A phenylalanine on a loop, next to a helix that carries two neighboring glutamates, is the landmark of this binding site. The target is a response regulator transcription factor from Actinomycetota, possibly just one domain of it, and the binder is a 126-residue nanobody.

Target sequence: MQGETESAEEREFGLTPRERDVLRLVADGRTDRQIAEELFISVKTAGAHVSNILAKLGVRSRVQAATAAHRHELI

Starting nanobody: QVQLVESGGGLVQAGGSLRLSCAASGRTSSLYIVGWFRQAPGKEREIVGAISINFGSTYYADSVRGRVTISRDYAQNTVYLQMNSLKPEDTAVYYCAAKDRSSRRLGLGPDKYDYWGQGTQVTVSS

Predicted starting complex, target first:
């Protein structure tokens, strides 16, 4: 069995393309309602994406997520 | 300070296709959503669909879902509404409208849009 190359998504904390869109809006200071409007999703779905992003980045807040996004060039 | 101009309207036979364009000019950098609306005689203006300028996400009203596509040409600052399988009930004046981040009124209703074009007539003959 030959070795497998890790996917770019694993090296980038496993963020999906939609989660990267949401992270960009979080980094711009947008609320869940503003994210929901701009992406045409429900507020509940926007909040779920934010929660998933925090978990994947290993951070506890939107401010920390924004900092991580810039530090790791995720957006 | 922002101007929106629709074009591409006209007469088309049922079953046909038509592409409308919405060209934006002026101070457009703060626009973040472009919506397409239509108004048939005696009816209220209704949303057809919308596009997020920066993310490309789209929304379509149920009455047109599967028959229309909204897209954007970033180089030309233009948004398109491609309409296929047109029906006589699609006859209306079509408007593009844009939301500005500075006013940022949430929602899809026409009262939430800051700038409006003058409209272009689409007539679908049976």
């Amino acid at each position: 069995m030959q070795g497998e190359t890790e996917s770019a998504e694993e090296r980038e904390f496993g963020l999906t393309p939609r989660e990267r869109d949401v992270l960009r809006l979080v980094a711009d200071g947008r609320t869940d309602r503003q994210i929901a409007e701009e992406l045409f999703i429900s507020v509940k779905t926007a909040g779920a994406h934010v929660s998933n992003i925090l978990a994947k980045l290993g951070v506890r807040s939107r401010v920390q997520a924004a900092t991580a996004a810039h530090r790791h060039e995720l957006i | 300070q922002v101007q929106l101009v629709e074009s591409g309207g006209g007469l088309v036979q049922a079953g046909g296709s038509l592409r409308l364009s919405c060209a934006a000019s002026g101070r457009t950098s703060s626009l973040y959503i472009v919506g397409w609306f239509r108004q048939a005689p005696g009816k209220e203006r209704e949303i057809v669909g919308a596009i997020s300028i920066n993310f490309g996400s789209t929304y379509y009203a149920d009455s047109v879902r599967g028959r229309v596509t909204i897209s954007r040409d970033y180089a030309q600052n233009t948004v398109y509404l491609q309409m296929n399988s047109l029906k006589p009930e699609d006859t209306a004046v079509y408007y593009c409208a844009a939301k500005d981040r500075s006013s940022r009124r949430l929602g899809l209703g026409p009262d939430k849009y800051d700038y409006w074009g003058q409209g272009t007539q689409v007539t679908v003959s049976s």

Nothing here is measured: the structures are computed, and each edit's effect is judged from a model's view of the interface. Numbering runs sequentially along each chain, without an antibody scheme.

In the starting model, binder residues from all three CDR loops gather around the target's Glu37, Glu38 and Phe40. Each round edits the running best, beginning with this design.

Q: Round 1 is A50L+S52K+L108M. Binder Ala50 and Leu108 rest against target Phe40, while Ser52 hydrogen-bonds to the backbone of target Glu38. What happens?

A: Predicted affinity decreases sharply, and the model finds no convincing pose. Enlarging two small CDR2 residues may crowd the interface, though the three edits cannot be separated.

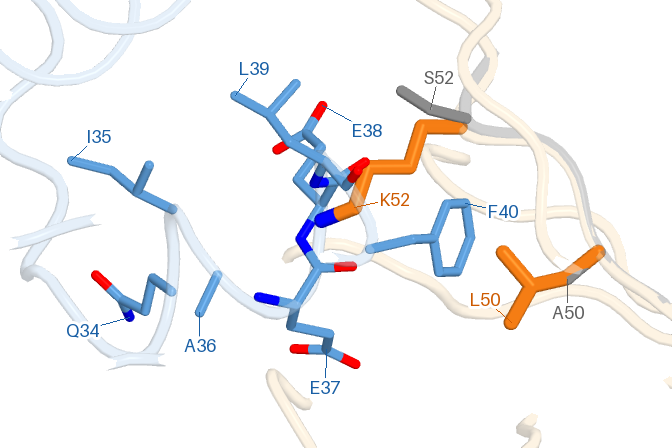
S52K and A50L laid onto the earlier pose near target Glu38 and Phe40, with old side chains gray, new ones orange and target residues blue. In every panel, a dashed line is a polar contact in that particular model; the discussion ignores those that don't recur across predictions.

Q: Round 2 tries K99R+R104F in CDR3. Lys99 forms a salt bridge with target Glu37, and Arg104 sits near the like-charged target Arg30. How does the pair fare?

A: It is predicted to impair binding. Arg99 keeps the bridge and Phe104 lies against target Arg30 and Gln34, so the contacts offer no clear explanation.

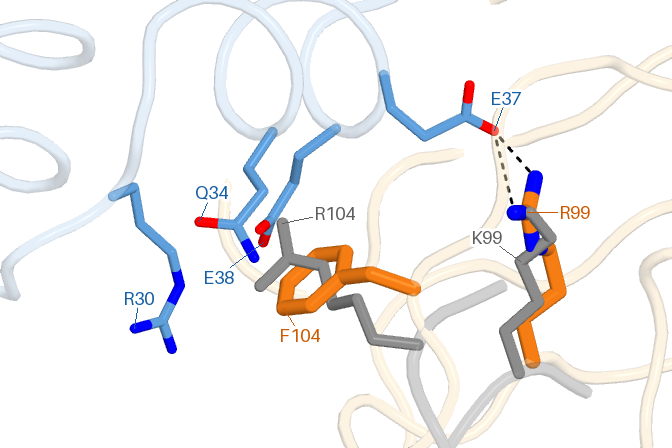
R104F and K99R beside target Arg30, Gln34 and Glu37.

Q: Round 3 is S52L alone, replacing the serine bonded to target Glu38's backbone. What follows?

A: The nanobody is much less likely to bind, by the model, and has no reliable pose. Together with the earlier lysine, this suggests position 52 has little room.

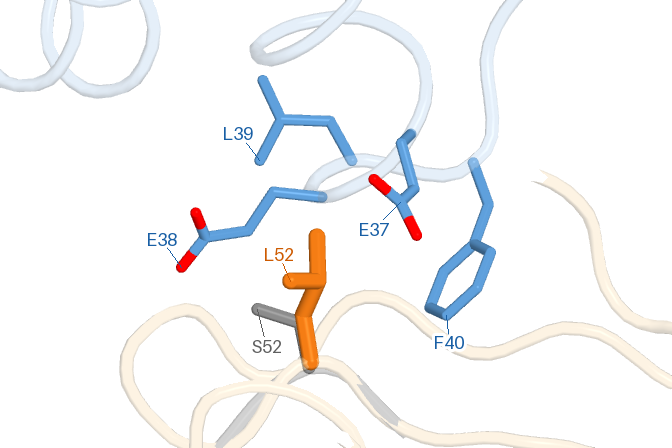
S52L laid onto the earlier pose, near target Glu38 and Leu39.

Q: Round 4 makes N54R in CDR2, where the asparagine only grazes target Glu38. What does arginine do?

A: Predicted affinity increases, and this becomes the running best. Arg54 reaches target Asp28 to form a salt bridge, which apparently outweighs lying against the positive target Arg24.

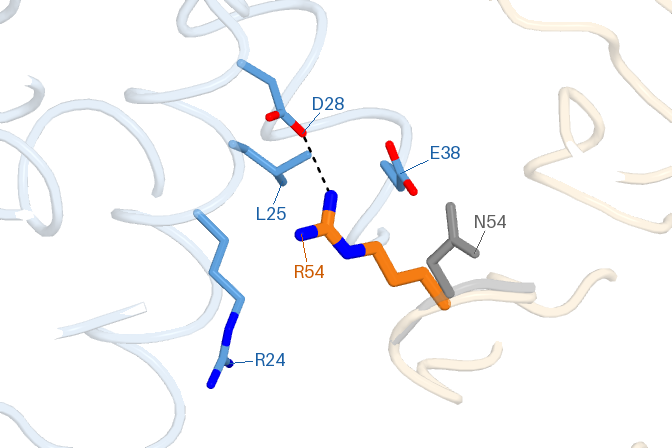
N54R with target Arg24, Asp28 and Glu38.

Q: Round 5 combines R54F+F55H+L108F. Arg54 pairs with target Asp28, Phe55 covers target Asp21, Leu25, Glu38 and Leu39, and Leu108 now just brushes target Phe40. What is the result?

A: The set is computed to be strongly unfavorable, with no trustworthy pose. Removing a salt bridge and making a hydrophobic contact more polar could both contribute.

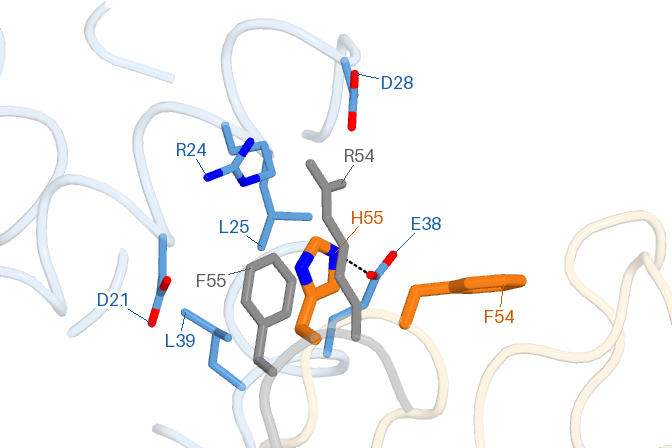
F55H and R54F near target Asp21, Leu25 and Asp28.

Q: Round 6 is R54F+L106R. Arg54 bridges to target Asp28, and CDR3's Leu106 lies along target Arg33, Gln34 and Glu37. What does the model say?

A: Predicted affinity drops steeply, and no dependable pose emerges. Phenylalanine cannot make the bridge, and Arg106 might be repelled by target Arg33.

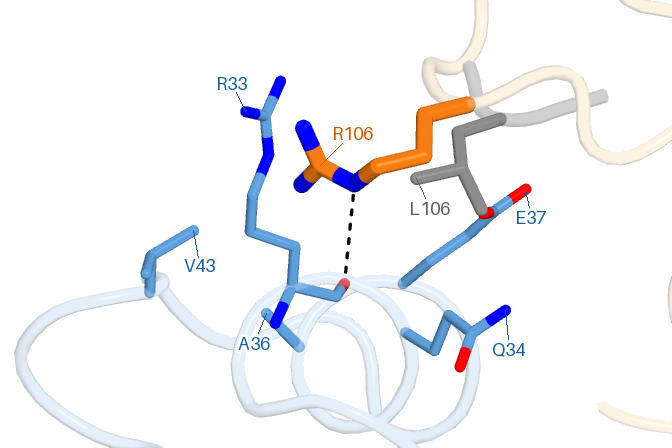
L106R near target Arg33, Gln34 and Glu37.

Q: Round 7 tests F55H+Y59L+L106P. Phe55 covers the patch around target Leu25, Tyr59 leans on target Phe40, and Leu106 meets target Arg33, Gln34 and Glu37. How does it go?

A: Binding is far less likely, by the model, which cannot place the nanobody with confidence. Three packing residues change at once, and proline may also distort CDR3.

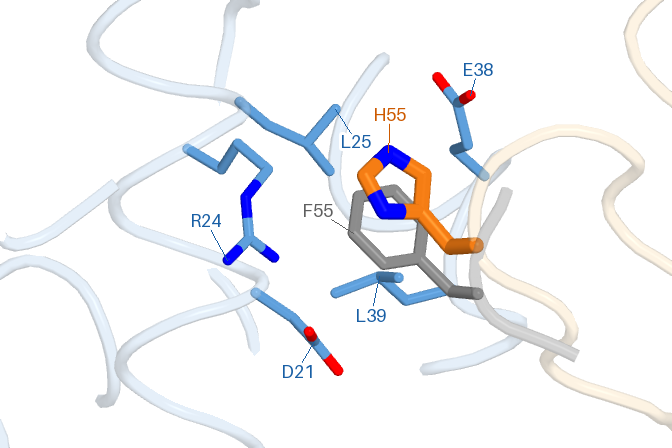
F55H among target Asp21, Leu25, Glu38 and Leu39.

Q: Round 8 brings S57A+G109E. Ser57 in CDR2 hydrogen-bonds to target Arg18 and touches target Leu39, while Gly109 has no steady partner. What is the effect?

A: The pair is predicted to improve binding and is carried forward. Ala57 gives up the hydrogen bond but touches target Leu39 and Phe40, and binder Arg54 stops packing against target Arg24. Nonpolar contact may suit position 57, but Glu109, despite making no steady contact, could share the credit.

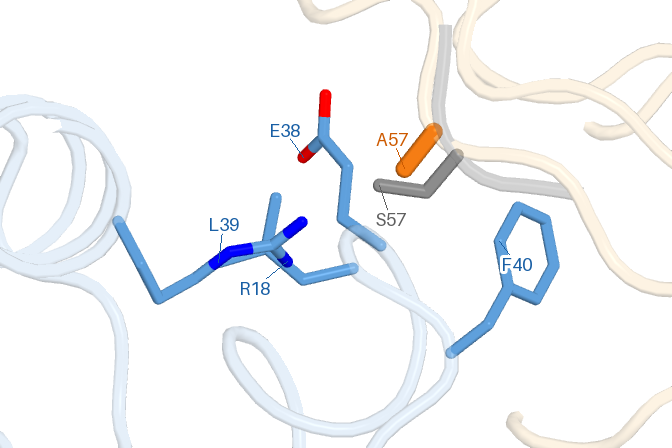
S57A with target Arg18, Leu39 and Phe40.

Q: Round 9 is Y113F, at a CDR3 position with no lasting target contact. Does the hydroxyl matter?

A: Predicted affinity is essentially unchanged, and the running best stays. Phe113 also remains clear of the target.

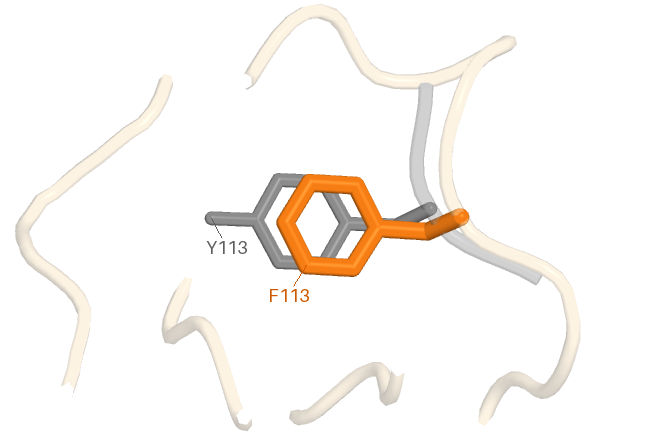
Y113F, with no target residue close enough to draw.

Q: Round 10 pairs F55M+Y59F. Phe55 contacts target Asp21, Arg24, Leu25, Glu38 and Leu39, and Tyr59 meets target Phe40. What comes of it?

A: This is computed to be unfavorable. Both replacements keep the same partners, so contacts alone don't explain it. Flexible methionine may fill the patch less well than a flat ring.

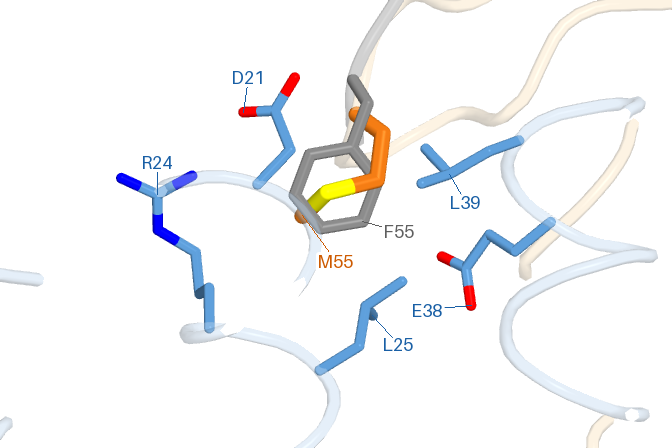
F55M among target Asp21, Arg24, Leu25, Glu38 and Leu39.

Q: Round 11 makes I33V+A50G+T58S. CDR1's Ile33 touches target Glu37 and Phe40, Ala50 sits against that same ring, and Thr58 skims it. What does trimming a carbon from each do?

A: It is predicted to impair binding severely. Val33 loses target Glu37, while Gly50 and Ser58 hardly reach target Phe40. Binder Ala57 also loses that ring, and hydrogen bonds from Ser52 and Gly107 disappear, suggesting the whole fit loosens.

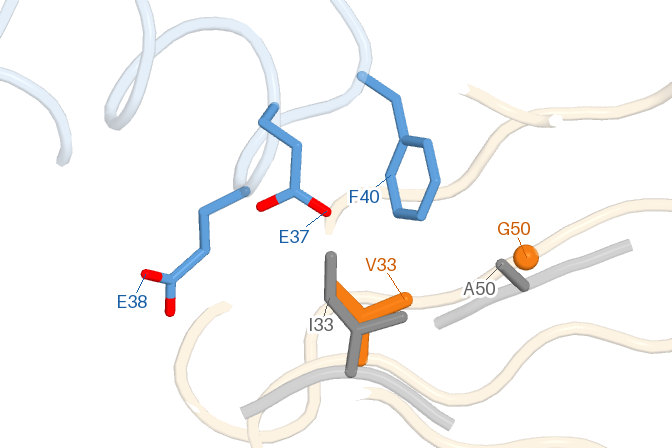
I33V and A50G beside target Glu37 and Phe40.

Q: Round 12 is Y32F+G107H+L108F. Tyr32 and the backbone of Gly107 both hydrogen-bond to target Glu37, and Leu108 touches target Phe40. Where does this lead?

A: Predicted affinity falls a long way, leaving no credible pose. Phe32 lacks the bonding hydroxyl, and the bulkier residues may disturb CDR3, but no single cause is isolated.

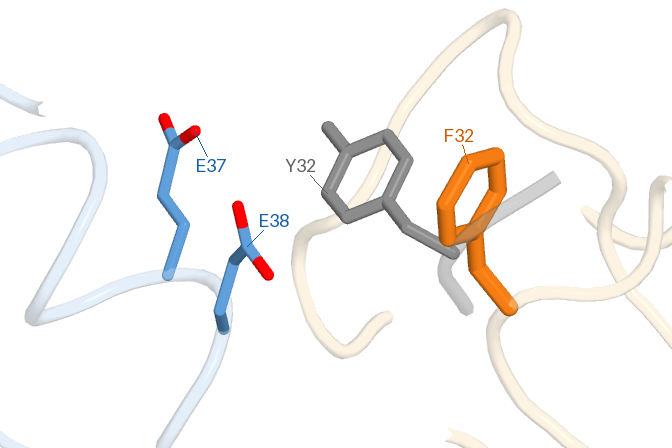
Y32F next to target Glu37 and Glu38.

Q: Round 13 tries A57Y+R104G+Y113F. Ala57 touches target Leu39 and Phe40, while neither Arg104 nor Tyr113 has a steady contact at this stage. What happens?

A: The variant is more likely to bind, by the model, and becomes the running best. Tyr57 keeps both nonpolar partners and hydrogen-bonds to target Arg18 and Asp21, although binder Ser52 loses its hydrogen bond and Phe55 slips off target Leu39. The tyrosine is a plausible cause, since the other two positions still make no steady contact, but it is not tested alone.

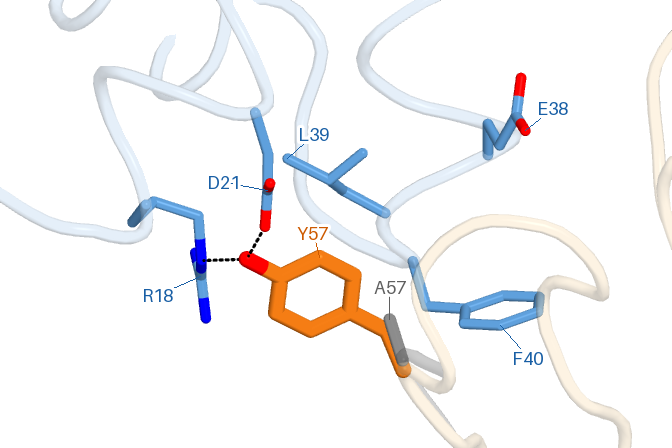
A57Y with target Arg18, Asp21, Leu39 and Phe40.

Q: Round 14 is I33G+I51L. Ile33 lies against target Glu37 and Phe40, and Ile51 in CDR2 scarcely meets that ring. How does it fare?

A: Predicted affinity decreases. Gly33 loses both contacts and Leu51 adds none. Binder Ser52 regains its hydrogen bond, but that apparently cannot make up for the missing side chain.

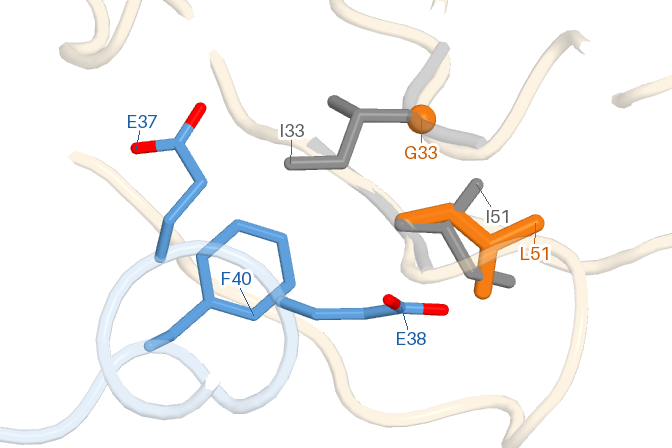
I33G and I51L near target Glu37 and Phe40.

Q: Round 15 tests F55H+L108M. Phe55 covers target Asp21, Arg24, Leu25 and Glu38, and Leu108 rests on target Phe40. What is the verdict?

A: The model makes this variant less likely to bind. His55 hydrogen-bonds to target Asp21 and touches Leu39 but leaves Arg24 and Leu25, while Met108 keeps target Phe40. The polar bond may be a poor trade for phenylalanine's broad packing.

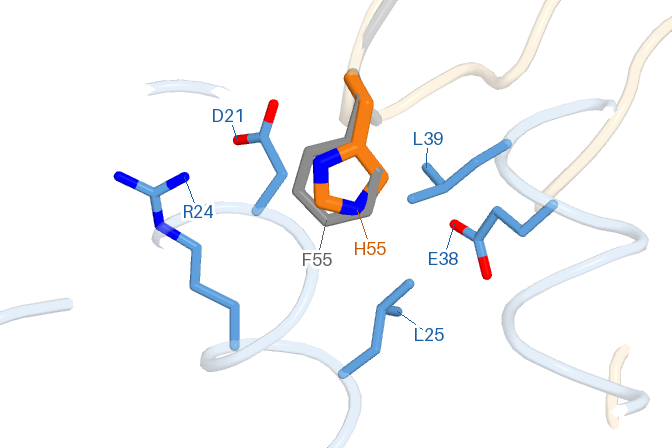
F55H near target Asp21, Arg24 and Leu25.

Q: Round 16 combines R54Y+Y57S+L106F. Arg54 pairs with target Asp28, Tyr57 bonds to target Arg18 and Asp21, and Leu106 touches target Arg33 and Glu37. What follows?

A: The combination is computed to be highly unfavorable. Tyr54 loses the salt bridge, and Ser57 keeps the bond to target Arg18 but loses Asp21. Phe106 retains leucine's partners, so the CDR2 losses are the likelier cause.

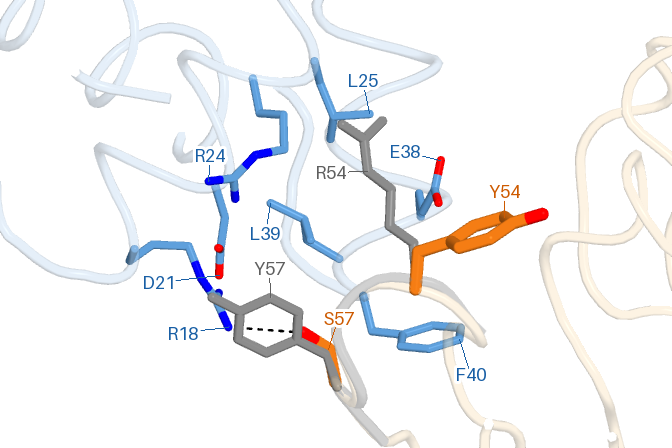
Y57S and R54Y with target Arg18, Asp21 and Glu38.

Q: Round 17 is A50F alone, where alanine sits against target Phe40. What does a ring do here?

A: Predicted affinity plunges, and the model settles on no clear pose. The space probably fits a methyl group and little more, consistent with the earlier leucine and glycine variants.

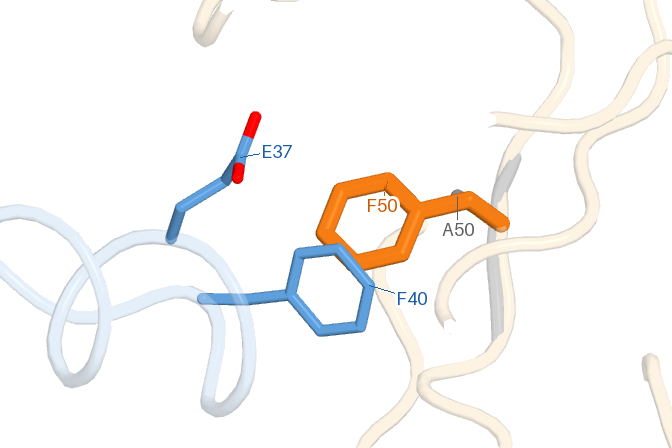
A50F laid onto the earlier pose, near target Glu37 and Phe40.

The overall best is the round 13 design, carrying N54R+S57Y+R104G+G109E+Y113F relative to the start. Its modelled interface is confident, and it is predicted to be far more likely to bind than the original.

Final nanobody: QVQLVESGGGLVQAGGSLRLSCAASGRTSSLYIVGWFRQAPGKEREIVGAISIRFGYTYYADSVRGRVTISRDYAQNTVYLQMNSLKPEDTAVYYCAAKDRSSGRLGLEPDKFDYWGQGTQVTVSS

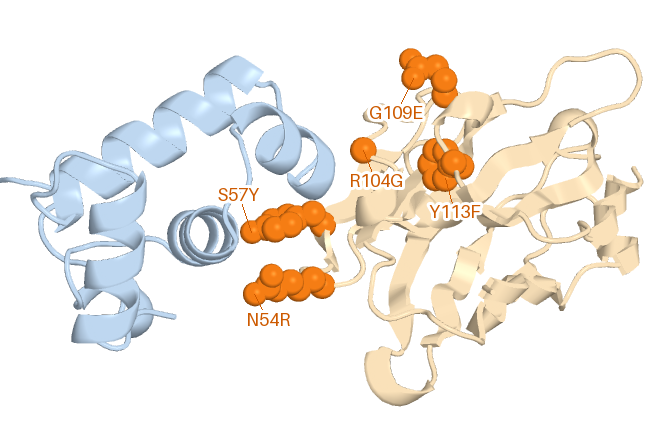
The final complex, with the target pale blue, the binder pale orange and side chains that differ from the start as orange spheres.

So what does this target want? The predictions favor a snug, largely nonpolar cradle for its Phe40, built from binder Ile33, Ala50, Tyr57, Tyr59 and Leu108. Its Glu37 and Glu38 are met by hydrogen bonds from binder Tyr32 and the Gly107 backbone and by salt bridges from Lys99 and Arg101, with Leu106 packed alongside.

Across the rest of the site, the predictions favor arginine at binder position 54 to reach target Asp28, phenylalanine at 55 over target Leu25, and tyrosine at 57 to combine packing with bonds to target Arg18 and Asp21. They most clearly disfavor bulk at 50 and 52. On the weaker evidence of combined edits, they also argue against shrinking 33 or 50 and against replacing Arg54 or Phe55.